An arginine stands out on the helical face of this target, a positive charge beside a stretch of oily side chains. The target is the glycosyltransferase subfamily 4-like N-terminal domain-containing protein of Pyrococcus furiosus, and the binder is a nanobody. All structures here, and all verdicts on whether a mutation helps, hurts or preserves binding, are computed rather than measured.

Target sequence: MDLAILSSYGLNSDGGGVKVYTQNLVKALQKRGIRLFLLIRKGEPTEVEEKLSKNQVFYVIKATRRLNKLKPKFVLSQGGWFTVIPTMIYKMLHPKAKIIHLYHTHCDPPKSVKQKIARNPSSHHL

Starting nanobody: EVQLVESGGGLVQAGGSLRLFCAASGFLSDDHVVAWLRQAPGKRREWVALILSFGITDYADSVKDRFTISRDNAKNTVSLQMNSLKPEDTAIYFCARFLSGFGLLWGQGTQVTVSS

Predicted complex (target, then binder):
Amino acid sequence: MDLAILSSYGLNSDGGGVKVYTQNLVKALQKRGIRLFLLIRKGEPTEVEEKLSKNQVFYVIKATRRLNKLKPKFVLSQGGWFTVIPTMIYKMLHPKAKIIHLYHTHCDPPKSVKQKIARNPSSHHL
Amino acid sequence: EVQLVESGGGLVQAGGSLRLFCAASGFLSDDHVVAWLRQAPGKRREWVALILSFGITDYADSVKDRFTISRDNAKNTVSLQMNSLKPEDTAIYFCARFLSGFGLLWGQGTQVTVSS
């Protein structure tokens, strides 16, 4: 497994621009032969997607367990705290894994992220 | 800046109990998850326990029914009650606190040693 993507939404879009971006990213990576799997909160499962839970708290529990089974080389967190937490736990357990955080559209980045990144340099953005 | 300090480690005989504490020095922010991890000498780090919003918990199979994670919001502490300790539980125990989905703090760990 090369890449796991943690997201609220899967590849089936209801017309939103963020969902179209995810579709295009996944298509581009698959064309490059990247083996990927999506762990989603909402949408229908597919051959490359698993729906873990609509509930953010249960999503964290299930994603944490699922990442440890998949053992991806890369993890992309695309969403709020519920995608970042399982990713960071996975990084702590598998230090060789690479993590990528995609911020959603927001006016300003959260101050706590900047503060924590400076204090814990093992977390990296690509 | 915020630091995490783990405490409560020590030497205990097999079958005994210890309680670990995870405290933040300085600022508090919203945190949705606190995790305990451990690392034995020469072994990979492993997940031990989680506590999430509203007190929902989960445990590694190896510690289930022996360890209990709990949160005291008034004191902004998380504890790990460890009962029926075994020599295999010997490790450095780390507390990790996750803030609003973007921040991660962990401490330097506290040593737990379980003798036969």

Numbering runs sequentially along each chain, without an antibody scheme. The arginine is target R65, which forms a salt bridge with binder D58, hydrogen-bonds to the backbone of binder Y59 and lies against binder W47. The nanobody's CDR2 loop covers target V57, V60 and I61, CDR1 meets target W81 and I85, and F98 in CDR3 rests on target I85, M88 and I89. Framework residues gather around target M92 and L93. This nanobody is our first working design.

## Design 1: L52F

L52F makes predicted binding stronger. In CDR2, the leucine touches target V57, V60 and I61; phenylalanine keeps these and also reaches W81, probably filling the hydrophobic patch better. The nanobody shifts, bringing its F102 onto target V84 and taking its I56 off target F58. This becomes the working design.

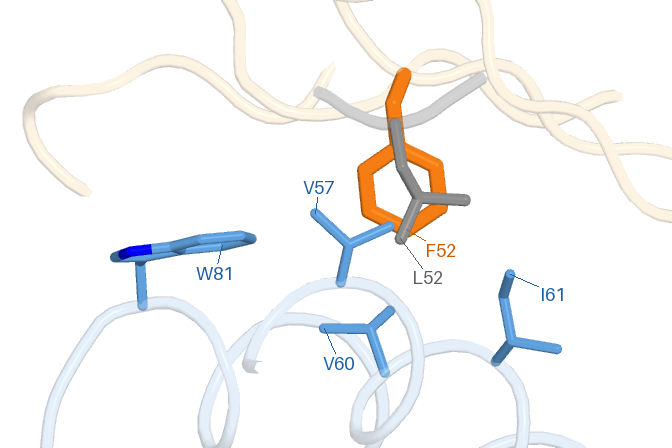
L52F, with the old side chain gray, the new one orange, and target V57, V60, I61 and W81 blue. The close-ups each come from a single predicted structure, whose polar contacts are dashed; the description keeps to bonds found in a majority of the models.

## Design 2: F52Y+D58F

The computed effect of F52Y+D58F on binding is strongly unfavorable. No reliable pose emerges, so we can reason only from the old contacts. These CDR2 mutations put a hydroxyl by a nonpolar patch and remove the acid paired with target R65; either could be costly.

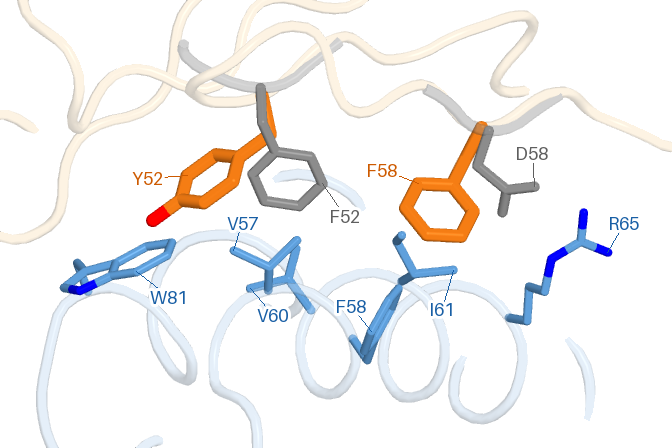
F52Y+D58F laid onto the earlier pose, near target V57, I61, R65 and W81.

## Design 3: I56L

I56L makes for a worse binder in the prediction. Isoleucine in CDR2 sits against target V57, whereas leucine only grazes V57, F58 and I61. The side chains are the same size, so the placement of the branch probably matters.

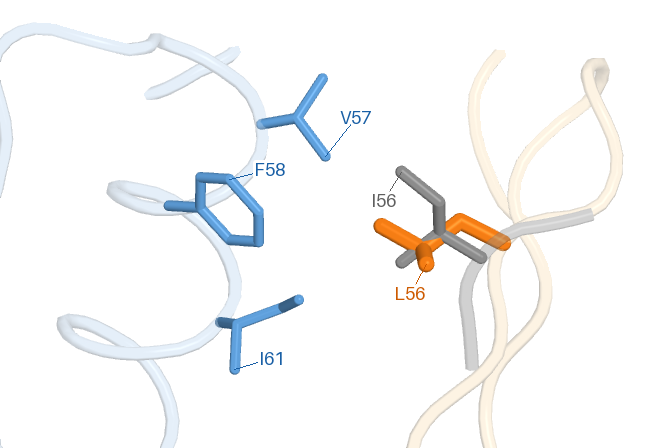
I56L beside target V57, F58 and I61.

## Design 4: V33I+F102V

V33I+F102V is expected to weaken binding. CDR1 position 33 stays on target I85. In CDR3, F102 lies against target G80, W81, V84 and I117, but valine merely brushes L126. The pose moves, and binder H32 and F52 both lose target W81. We cannot divide the blame from this pair alone.

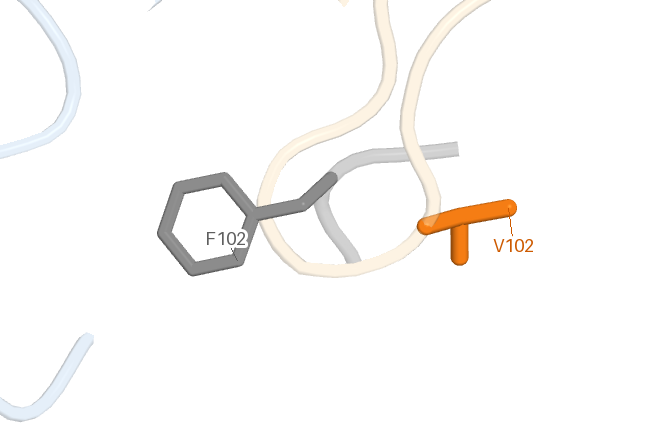
F102V, with the old binder laid onto the new pose and no target residue close enough to draw.

## Design 5: I56V+F102G

I56V+F102G has essentially no computed effect on binding. Valine preserves the contact with target V57, while glycine gives up all of the ring's contacts as the pose adjusts. Binder F102 may therefore contribute less than its many neighbors suggest. The working design still carries only L52F.

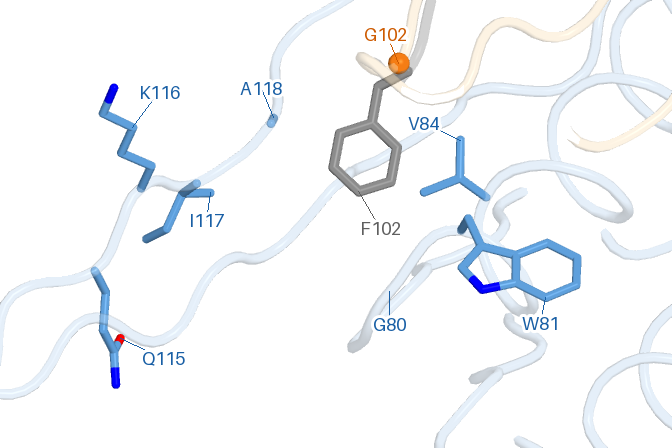
F102G near target G80, W81, V84 and I117.

## Design 6: F98Y

F98Y yields a poorer predicted binder. The phenylalanine touches target I85, M88 and I89, but tyrosine retains only I85, plausibly because its hydroxyl suits this greasy surface badly. In the altered pose, binder L104 gains target I89, while binder F52 and F102 lose target W81 and V84, respectively.

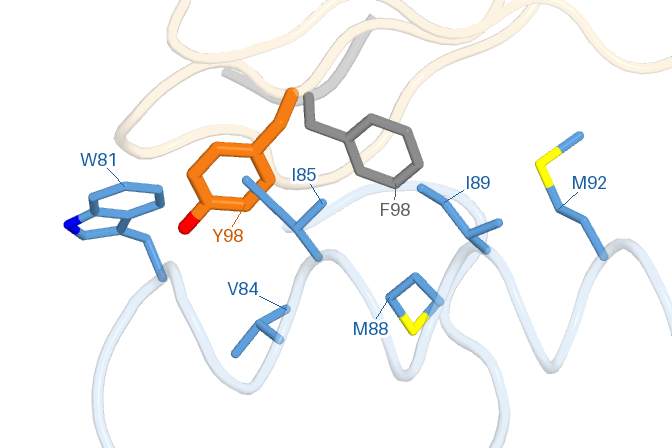
F98Y among target I85, M88, I89 and M92.

## Design 7: L99S+G101S

L99S+G101S strengthens modelled binding. Neither original CDR3 residue has a steady contact, and the serines only skim the target, at M88, V113 and I117. The nanobody resettles with its S100 on target W81 and V84, while its H32, R45 and F102 lose target W81, L93 and V84, respectively. The benefit may come from loop shape, since the serines' own contacts explain little. Both mutations join the working design.

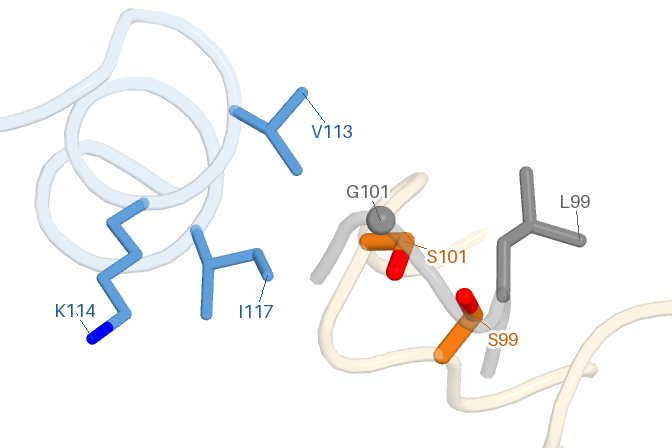
L99S+G101S near target V113, K114 and I117.

## Design 8: V33I

The predicted effect of V33I alone is unfavorable. Either residue contacts target I85, but the pose changes, suggesting little room for an extra carbon. This mutation may also have contributed to the loss in design 4.

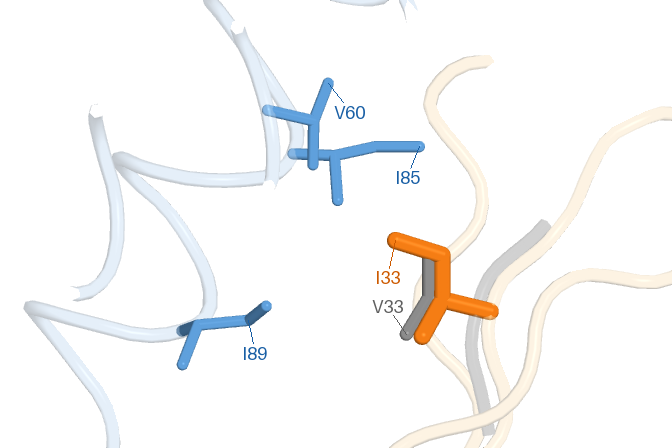
V33I beside target V60, I85 and I89.

## Design 9: H32Y+S100G

H32Y+S100G makes for a worse modelled binder. In CDR1, tyrosine settles on target W81 and I85, where histidine has no stable contact, and binder R45 regains target L93. Glycine, however, surrenders the serine's hold on target W81 and V84. Notice that new aromatic packing does not guarantee a net gain.

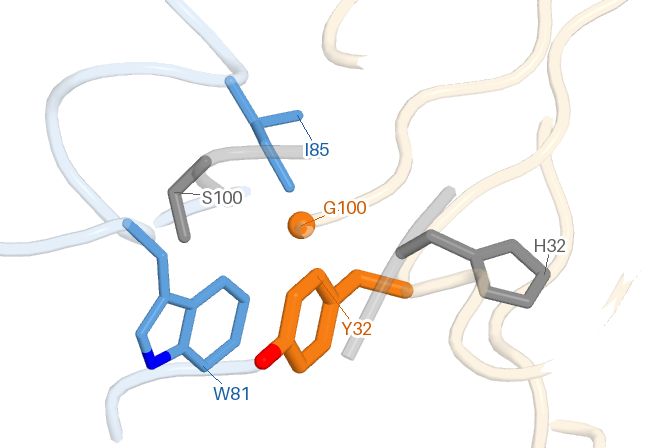
H32Y+S100G by target W81 and I85, with the old binder laid onto the new pose.

## Design 10: D31N+H32Y+F102G+L104V

D31N+H32Y+F102G+L104V makes computed binding stronger. Binder positions 31, 32 and 102 touch the target only lightly before and after. The clearest change is at CDR3 position 104, which moves from target M92 to M88. As the pose changes, binder L37 loses target L93 and binder S100 loses target V84. No single mutation can take the credit, and all four enter the working design.

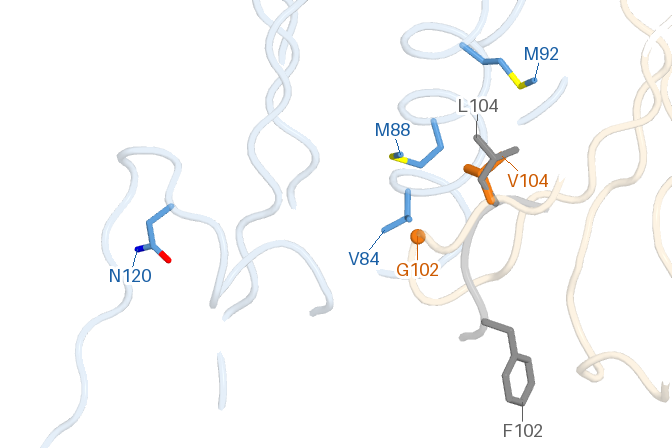
L104V and F102G near target V84, M88, M92 and N120.

## Design 11: F98I+S101A

F98I+S101A has an unfavorable predicted effect. Isoleucine keeps the ring's current partners, target M88, I89 and M92, and adds I85. Binder position 101 trades a glancing contact with target V84 for a backbone hydrogen bond to target Y103, and the shifted binder's L37 regains target L93. These apparent gains do not explain the result.

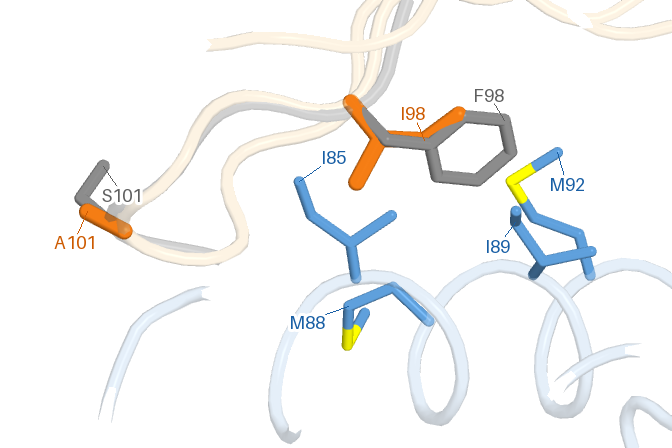
F98I+S101A with target I85, M88, I89 and M92, the old binder laid onto the new pose.

## Design 12: D58E+F98L

D58E+F98L is predicted to give a far worse binder. Glutamate retains target I61 and the R65 salt bridge, now also leaning on that arginine, and leucine retains target M88, I89 and M92. The pose moves, so perhaps the longer acid or the missing ring spoils the fit, though the contacts show no obvious cause.

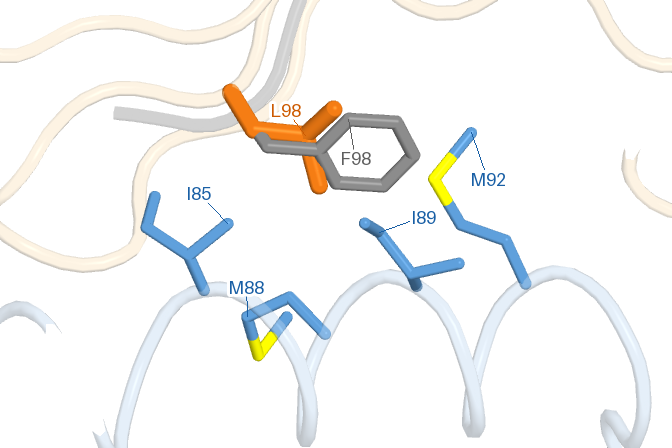
F98L against target I85, M88, I89 and M92.

## Design 13: Y32F

Y32F weakens predicted binding. Tyrosine hardly reaches target I85, whereas phenylalanine presses on both W81 and I85. The nanobody moves, and its F52 and S100 lose target W81. As in design 9, a ring settling here may come at the expense of more useful contacts.

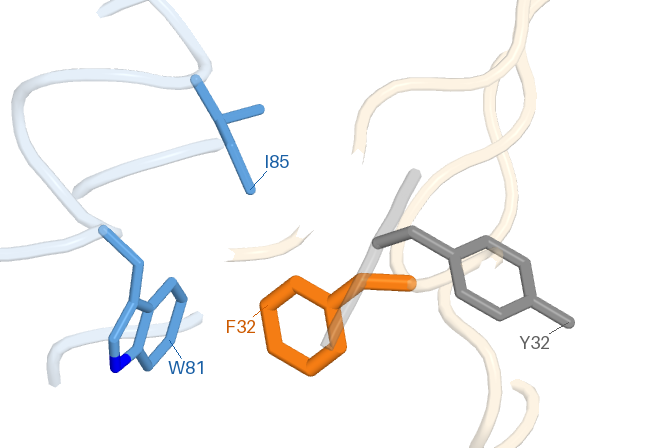
Y32F beside target W81 and I85.

## Design 14: Y32E+S100G

The computed effect of Y32E+S100G is favorable. Glutamate, like tyrosine, only grazes target I85, and glycine swaps the serine's packing on target W81 for light contact with W81, V84 and I85. The contacts leave the gain unexplained. S100G also appears in design 9, so its partner mutation or the surrounding sequence seems to matter. The working design takes both mutations.

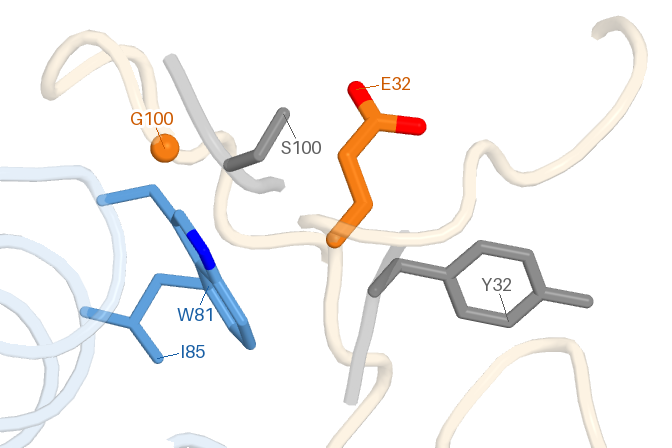
Y32E+S100G near target W81 and I85.

## Design 15: D58K+S101F

D58K+S101F makes for a much poorer predicted binder. Lysine still touches target I61, but puts a positive charge beside target R65 in place of the salt bridge, and binder W47 loses that arginine too. Binder position 101 remains peripheral. Repulsion is the likeliest cause, although D58K is not tested alone.

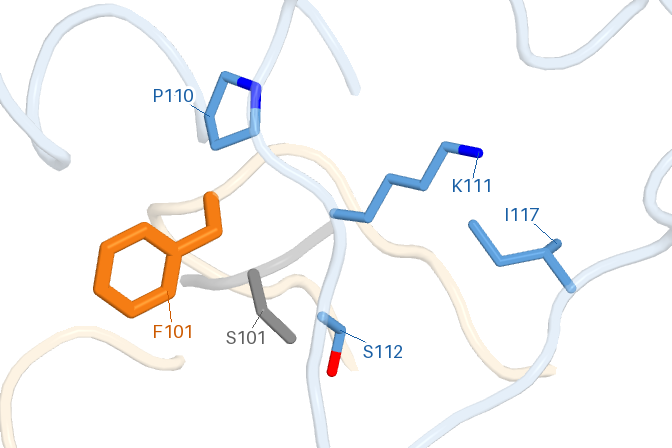
S101F near target P110, K111, S112 and I117.

## Design 16: F54Y

F54Y leaves modelled binding about the same. Either CDR2 ring rests on target V57, so the hydroxyl appears tolerated here. The working design keeps F54.

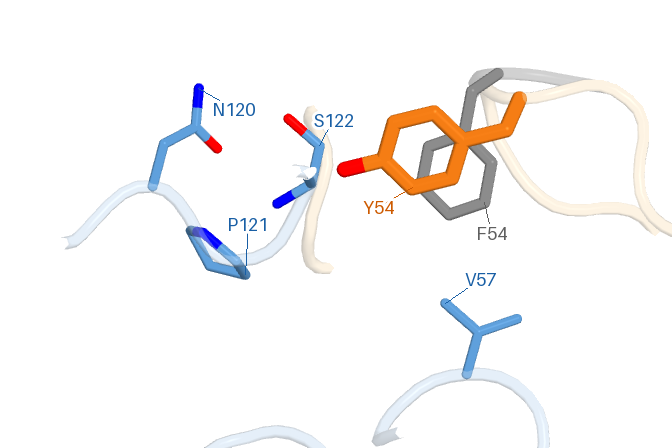
F54Y with target V57, N120, P121 and S122.

## Design 17: N31D

The expected effect of N31D is roughly neutral. Both the amide and the original acid contact target W81, suggesting that charge matters little at this CDR1 position. The working design keeps N31.

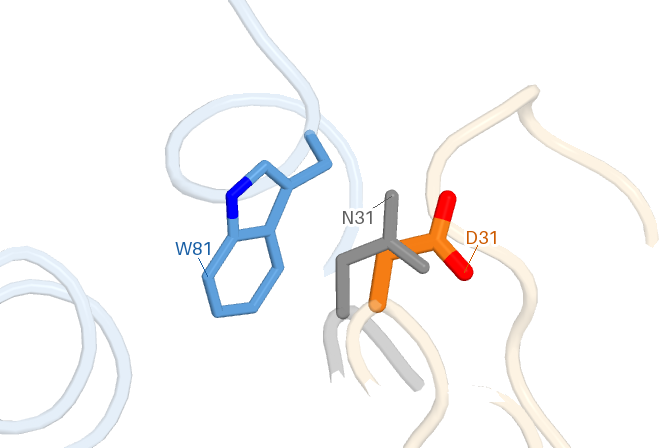
N31D beside target W81.

## What the predictions favor

The best overall is design 14, carrying D31N+H32E+L52F+L99S+S100G+G101S+F102G+L104V. It is predicted to bind far better than the starting nanobody, with a confidently modelled interface.

Its sequence: EVQLVESGGGLVQAGGSLRLFCAASGFLSDNEVVAWLRQAPGKRREWVALIFSFGITDYADSVKDRFTISRDNAKNTVSLQMNSLKPEDTAIYFCARFSGSGGVLWGQGTQVTVSS

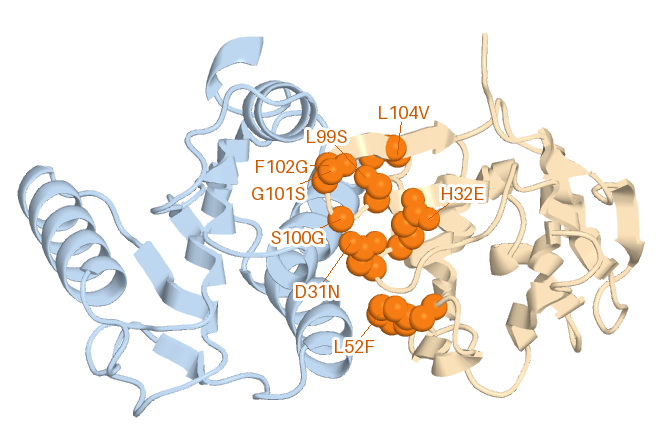
The whole final complex, with the target pale blue, the binder pale orange and side chains that differ from the start as orange spheres.

The predictions favor a hydrophobic surface with an acidic edge facing target R65. Binder D58 and framework D61 form salt bridges to that arginine, supported by W47 and the Y59 backbone. Aspartate is the safest choice at 58: every replacement fares far worse, though always alongside another mutation.

For the hydrophobic surface, they favor phenylalanine at binder 52, spanning target V57, V60, I61 and W81, and at 98, over target M88, I89 and M92. Valine suits binder 33, a beta-branched residue suits 56, and either tested ring serves at 54. Binder L37, R45, A96 and W106 surround target M92, but alternatives there are untested.

Elsewhere in CDR3, small residues at 99 to 102 and valine at 104 are favored in combination, as is glutamate at CDR1 position 32. The predictions argue against a positive charge facing target R65, a hydroxyl on the ring at binder 98, extra bulk at 33, leucine at 56, and a ring at 32 that presses onto target W81 and I85.